Scientist: The target is a DUF7668 domain-containing protein from Hymenobacter: MNSINFTQPVKQFVDKLVDGEYDAAVKLSFDKGRLSAPLVAEAIRLYPGHLTHPPAHAYDALEVYKYDDGTGYMLEFFLWIDQEPSELMIRIDARWADTDLNYTLFDIFVP

The starting antibody Fv, numbered sequentially along its heavy (HC) and light (LC) chains, is: VH: EVQLQESGPSLVKPSQTLSLTCSVTGDSVTSNLWSWIRKFPGNKLEYMGYIQVIGRTYYHPSLKSRISITRDTSKNQYYLQLNSVTTEDTATYYCASGNPRVWGAGTTVTVSS VL: DIVLTQSPATLSVTPGDSVSLSCRASQSDDMIIHWYQQKSHESPRLLIKYTSELESGIPSRFSGSGSGTDFTLSINSVETEDFGMYFCQQSVQLPRTFGGGTKLEIK

Here is the predicted structure of the unmutated complex.
Amino acid sequence: MNSINFTQPVKQFVDKLVDGEYDAAVKLSFDKGRLSAPLVAEAIRLYPGHLTHPPAHAYDALEVYKYDDGTGYMLEFFLWIDQEPSELMIRIDARWADTDLNYTLFDIFVP
Amino acid sequence: EVQLQESGPSLVKPSQTLSLTCSVTGDSVTSNLWSWIRKFPGNKLEYMGYIQVIGRTYYHPSLKSRISITRDTSKNQYYLQLNSVTTEDTATYYCASGNPRVWGAGTTVTVSS
Amino acid sequence: DIVLTQSPATLSVTPGDSVSLSCRASQSDDMIIHWYQQKSHESPRLLIKYTSELESGIPSRFSGSGSGTDFTLSINSVETEDFGMYFCQQSVQLPRTFGGGTKLEIK
């Protein structure tokens, strides 16, 4: 049984989004999911300001919700814009495959 | 390093409103998920609710009709209001950050005539 | 609501003993459990997050394990500063809930 560290995979997605590497962020996903690099780019571009790297402690605000069927978790994290938290949220699907979790960037939107 | 300090009355009369303040240092009140948790006599802990990074709140269903959690960015504080208290609300109240990771020192509130 | 049942309610030990504290979740498989220590007149301190991840600054004699509904906090070679209350907690299903606690006391 591997130890769970939700911060690491979330940070990997966030870092690629902040660096403008939208195709890499989508390809980091285990499944292709419903997002494409153009959709991600559009969601970010429509929101005023520039994505910035969250400070390390910002990941303390990561929310983890267990799916009712026990197959995994939905992770929710608010992106940072101009060095402040924003209303722009990512959702990451974390699904069990044996003893490991597989992560997919599921959504990026204003909730 | 994040530090949290509760302040407010130690004695509140039944039917009144309990109002507590959490002062945050070392982090911005907009940069984390901020909670109120209470410990009853007998060591039972209850997670009362929280305010998210963007200011949305969640409340325990048993408290939803009488609880309010708010924040003030300019003072770097967040608040608990609990209306219509009874002696059953006597507890030590903690503010806390994250899920939770850092807890305040706690403040004991007695509800008594 | 997810009920977390901790056992035993009180555990009396001599420093140097190794101990295990139990937390059982009522209805959900694949729960994730955090563990806290609270000494007299102190605020709770996070020991273990996400079932098995040791919090920074916590001694390595503490460890967490478990899956499904059964979870364990282990303390290898209890030290005198370890006596106090221990609580488990879950934050992955609303409402967030705590266990009833285990008191670790000197024999």

Colleague: Every structure and binding outcome here is computed rather than measured.

Scientist: What does LC S52G do? That CDR-L2 serine only grazes the target's Ser3 and Ile4.

Colleague: Predicted binding is unchanged. Glycine brushes target Asn2 and Ser3, so the serine side chain probably contributes little. The starting design remains the incumbent.

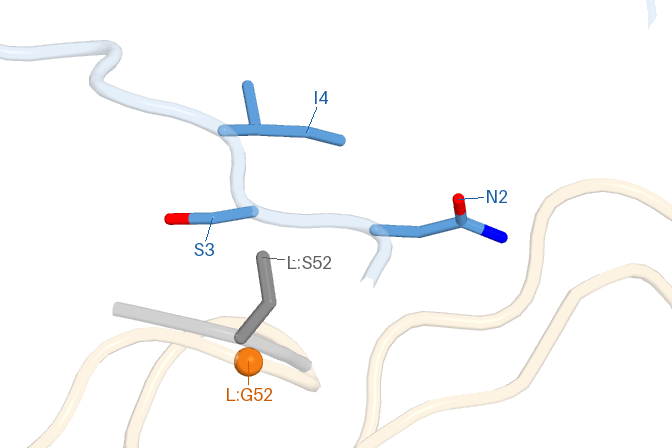
LC S52G near target Asn2, Ser3 and Ile4, with the old side chain gray, the new orange and the target blue. Throughout, dashed lines are the polar contacts of just the one model drawn; a bond that most other predictions lack is treated as absent in the text.

Scientist: HC R56M replaces a CDR-H2 arginine hydrogen-bonded to the backbone of target Pro111.

Colleague: Computed binding holds level, and the incumbent stays. Methionine finds no lasting contact, suggesting that this bond to the target's last residue is dispensable.

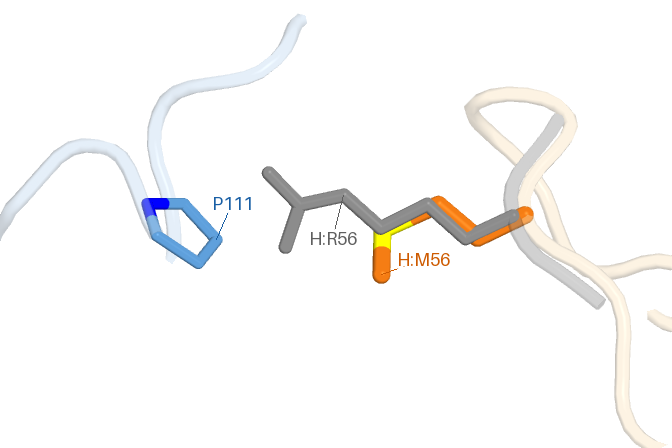
HC R56M beside target Pro111.

Scientist: In CDR-H1, Ser31 rests against target Trp80. What about HC S31L?

Colleague: Predicted binding is greatly reduced. The variant has no reliable placement on the target, so contacts cannot tell us why.

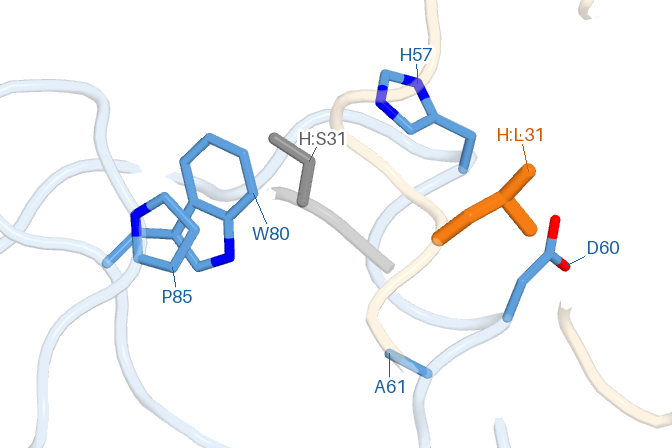
HC S31L laid onto the incumbent's pose, near target His57, Asp60, Trp80 and Pro85.

Scientist: And HC S31V, against the same tryptophan?

Colleague: Computed binding goes down sharply, again with an uncertain pose. Branched, nonpolar side chains may be poorly suited here. Ser31 stays.

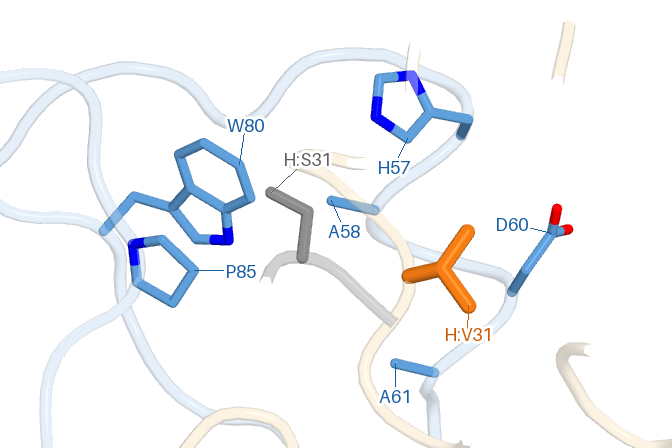
HC S31V laid onto the incumbent's pose, near target His57, Asp60, Trp80 and Pro85.

Scientist: HC Q52N shortens a CDR-H2 glutamine that lies against target Glu63 and hydrogen-bonds to it.

Colleague: Predicted binding is improved, making this the incumbent. Asparagine keeps the bond, perhaps with less flexibility to give up. Elsewhere, LC Tyr50 trades target Phe6 for Asn5, which also bonds to LC Glu53.

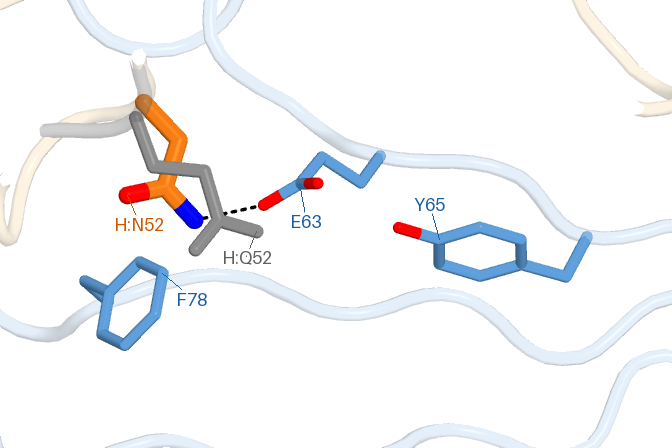
HC Q52N with target Glu63, Tyr65 and Phe78.

Scientist: HC N32Q lengthens a CDR-H1 residue that skims target His57, Asp60 and Ala61.

Colleague: Computed binding goes down a long way, even though glutamine bonds to the His57 backbone. Possibly the longer side chain disturbs the loop's fit. Asn32 stays.

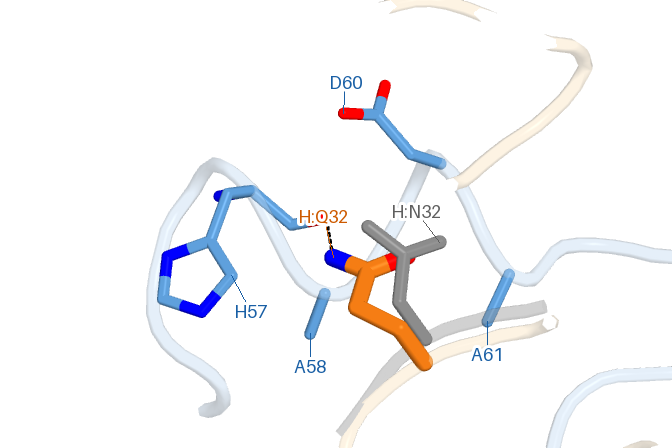
HC N32Q with target His57, Ala58, Asp60 and Ala61.

Scientist: What about HC R56V + LC S28D? The arginine contacts target Pro111, and the CDR-L1 serine hydrogen-bonds to target Lys66.

Colleague: Predicted binding is reduced, so neither is kept. Valine has no stable partner, aspartate hardly reaches Lys66 despite their opposite charges, and HC Tyr50 loses its bond to target Glu63. Methionine's tolerance at HC 56 casts some suspicion on the aspartate, but neither change is isolated.

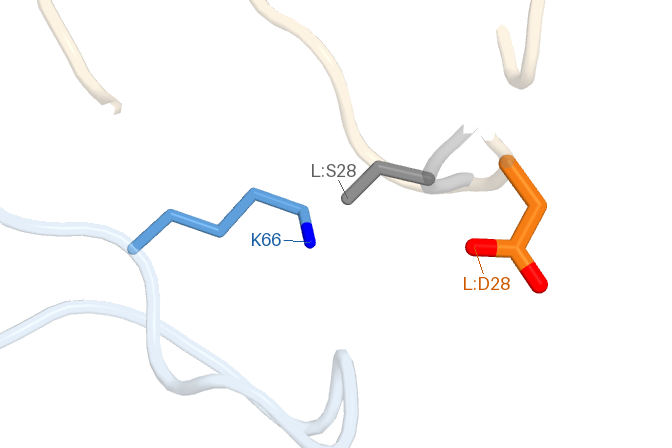
LC S28D beside target Lys66.

Scientist: Back to the serine against target Trp80: how does HC S31R fare?

Colleague: Computed binding goes up, and this becomes the incumbent. Arginine lies against target Trp80 and Pro85 and forms a salt bridge with Glu84. Its flexible stem and charged tip probably provide packing and charge pairing together, which leucine and valine cannot.

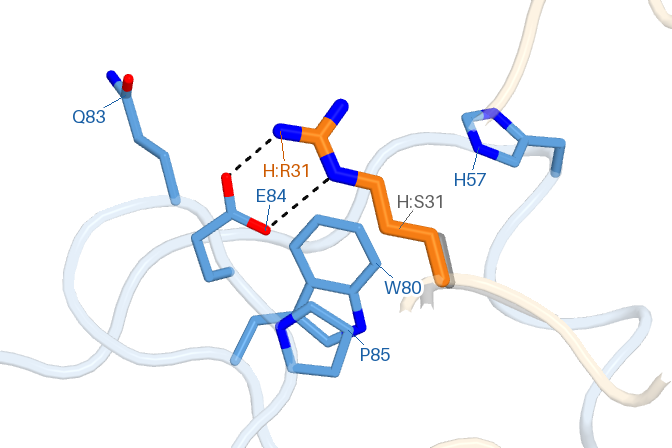
HC S31R with target Trp80, Glu84 and Pro85.

Scientist: HC R101M changes a CDR-H3 arginine that packs against target Asp60 and forms a salt bridge with it.

Colleague: Predicted binding is reduced. Methionine makes no steady contact, and a new backbone bond from HC Asn99 to Asp60 apparently cannot replace the charge pair. Arg101 stays.

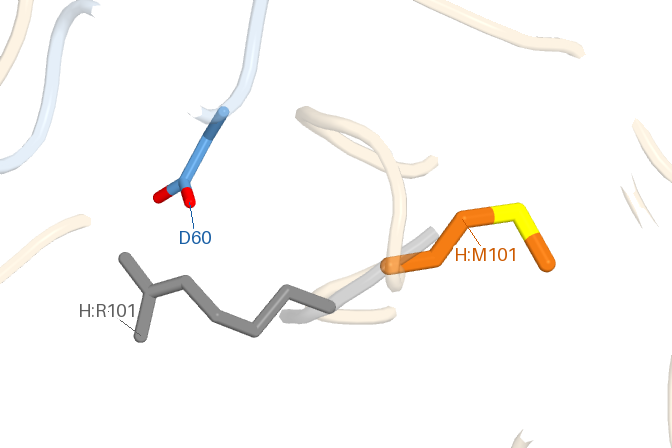
HC R101M beside target Asp60.

Scientist: Next is LC I32L + LC L94Y. In CDR-L1, Ile32 touches target Ile4, Phe6 and Tyr73; in CDR-L3, Leu94 touches target Tyr65.

Colleague: Predicted binding is improved, and both join the incumbent. Leucine keeps Phe6 and Tyr73, while the new tyrosine has no persistent contact. LC Tyr50 moves onto target Phe6 and Val64, though HC Tyr50 loses its bond to Tyr65. Better nonpolar packing may be responsible, but neither change can be credited alone.

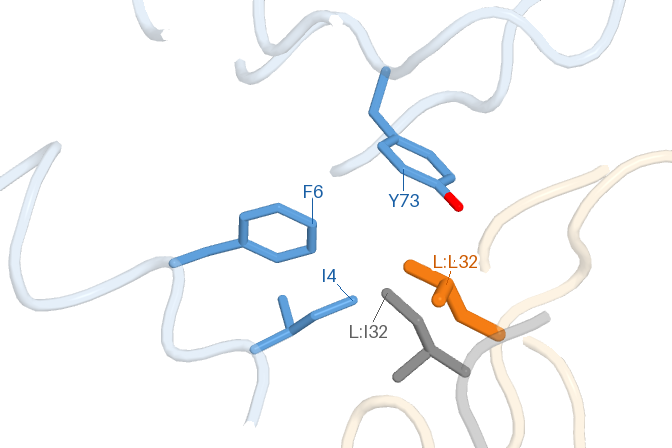
LC I32L with target Ile4, Phe6 and Tyr73.

Scientist: HC I54Q alters a CDR-H2 isoleucine nestled against target Phe78 and Glu87.

Colleague: Computed binding goes down steeply. Glutamine keeps both neighbors and adds a bond to the backbone of target Ser86, but probably fits against the ring less well than compact, nonpolar isoleucine, which stays.

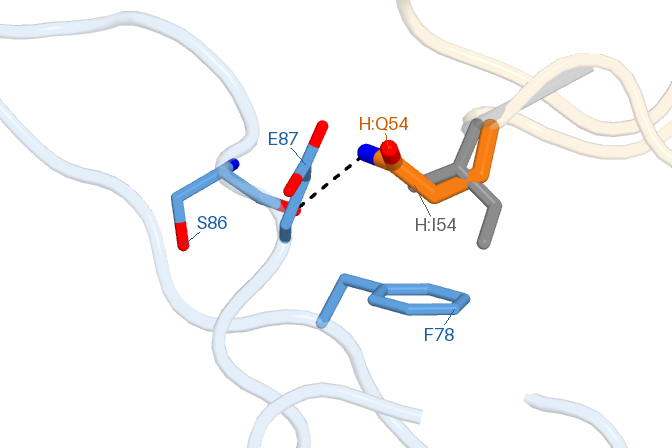
HC I54Q with target Phe78, Ser86 and Glu87.

Scientist: What does LC L32H do where leucine meets target Phe6 and Tyr73?

Colleague: It leaves predicted binding much reduced. Histidine holds only Phe6, and hydrogen bonds disappear between LC Asp29 and target Lys66, and between HC Asp27 and target His57. A polar ring seems to unsettle this aromatic patch, so Leu32 stays.

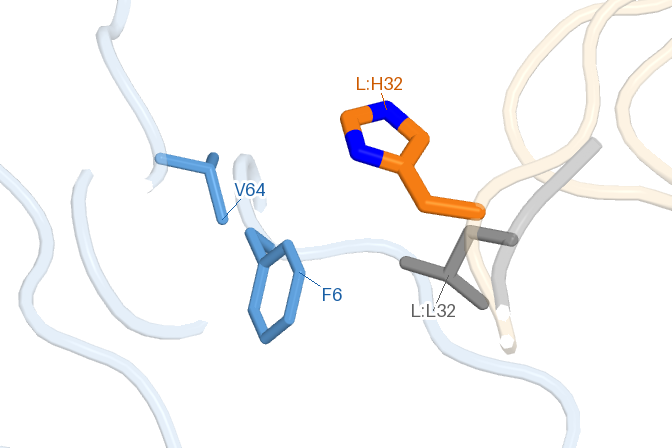
LC L32H with target Phe6 and Val64, the incumbent laid onto the variant's pose.

Scientist: And HC N32Y? The asparagine now just brushes target Asp60 and Ala61.

Colleague: Computed binding goes down, although tyrosine packs against target His57. As with glutamine, extra size may be the problem. The incumbent stands.

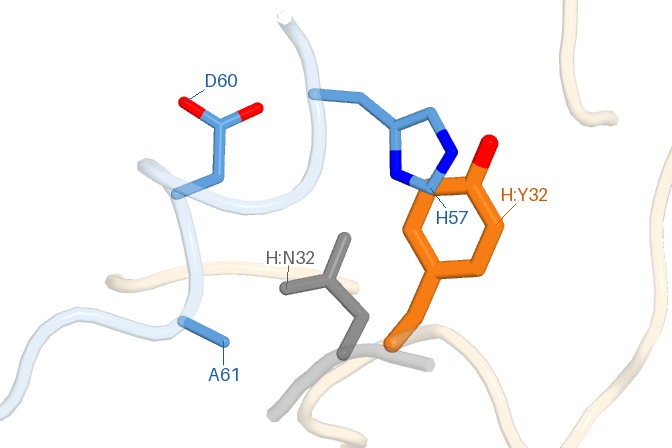
HC N32Y with target His57, Asp60 and Ala61.

Scientist: LC S52E adds charge where serine lightly touches target Asn2, Ser3 and Ile4.

Colleague: Predicted binding is unchanged, as is the incumbent. Glutamate rests on Ser3 to no evident benefit. Given the glycine result, this edge position looks permissive.

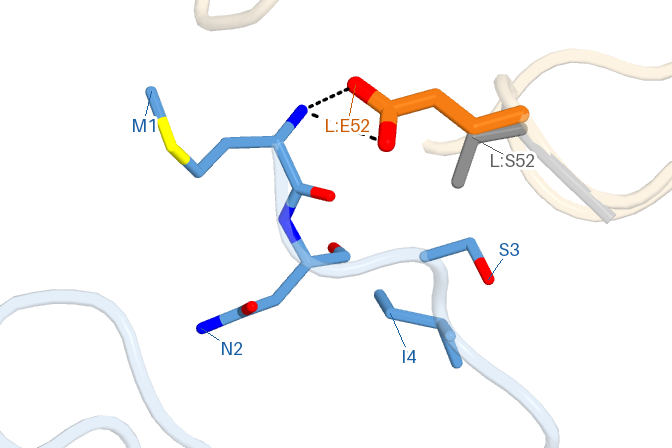
LC S52E near target Met1, Asn2, Ser3 and Ile4.

Scientist: HC I54F puts an aromatic ring where isoleucine meets target Phe78 and Glu87. What happens?

Colleague: Predicted binding is severely reduced. The partners are the same, so contacts don't explain it. Since glutamine also does badly, shape may matter alongside nonpolar character. Ile54 stays.

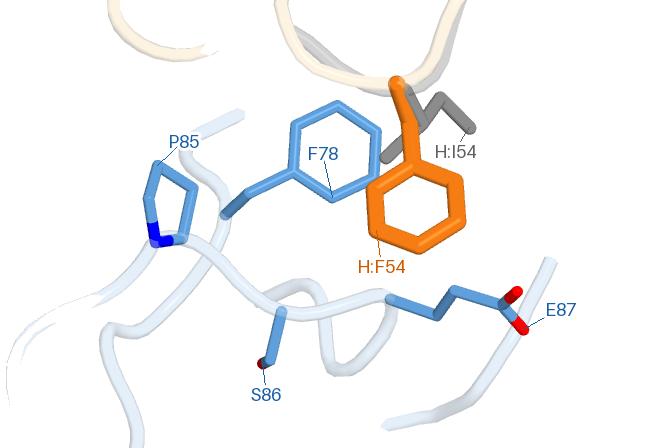
HC I54F with target Phe78, Pro85, Ser86 and Glu87.

Scientist: And LC D30F? That CDR-L1 aspartate bonds to target Tyr73 through its own backbone.

Colleague: Computed binding stays about the same, so the incumbent stands. The backbone bond survives and phenylalanine reaches target Gly70 and Trp96, but HC Asp27 loses its bond to target His57. These effects may cancel.

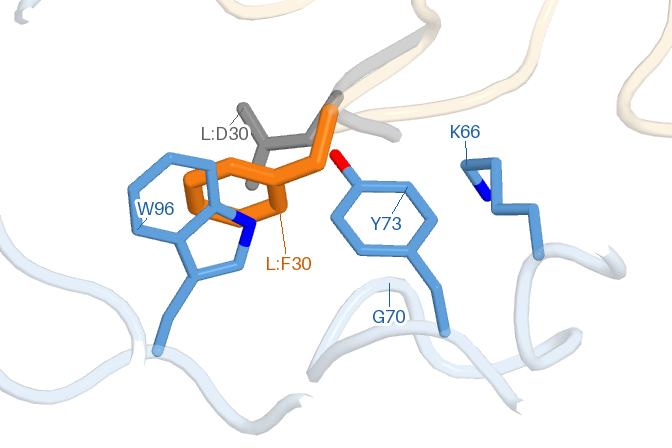
LC D30F with target Lys66, Gly70, Tyr73 and Trp96.

Scientist: Which design is best overall?

Colleague: The one carrying HC S31R + HC Q52N + LC I32L + LC L94Y. Its predicted binding is greatly improved over the start, and its interface is modelled with confidence: VH: EVQLQESGPSLVKPSQTLSLTCSVTGDSVTRNLWSWIRKFPGNKLEYMGYINVIGRTYYHPSLKSRISITRDTSKNQYYLQLNSVTTEDTATYYCASGNPRVWGAGTTVTVSS VL: DIVLTQSPATLSVTPGDSVSLSCRASQSDDMLIHWYQQKSHESPRLLIKYTSELESGIPSRFSGSGSGTDFTLSINSVETEDFGMYFCQQSVQYPRTFGGGTKLEIK

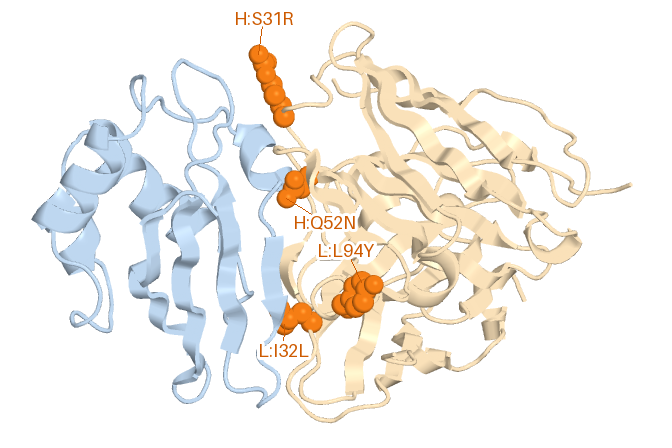
The final complex, with the target pale blue, the binder pale orange and changed side chains as orange spheres.

Scientist: So what does this target want from a binder?

Colleague: The predictions favor arginines at HC 31 and HC 101, pairing with target Glu84 and Asp60, and a short amide at HC 52, bonding to target Glu63 alongside HC Tyr50. They favor aliphatic side chains against the target's rings: HC Ile54 at Phe78, and LC Leu32, adopted together with LC Tyr94, at Phe6 and Tyr73. Backbone bonds from LC Asp29, Asp30 and Val92 hold target Lys66 and Tyr73.

They disfavor leucine or valine at HC 31, larger residues at HC 32, glutamine or phenylalanine at HC 54, histidine at LC 32 and losing the charge at HC 101. LC 30, LC 52 and HC 56 tolerate the single changes tried, and an added contact alone is no guarantee of better predicted binding.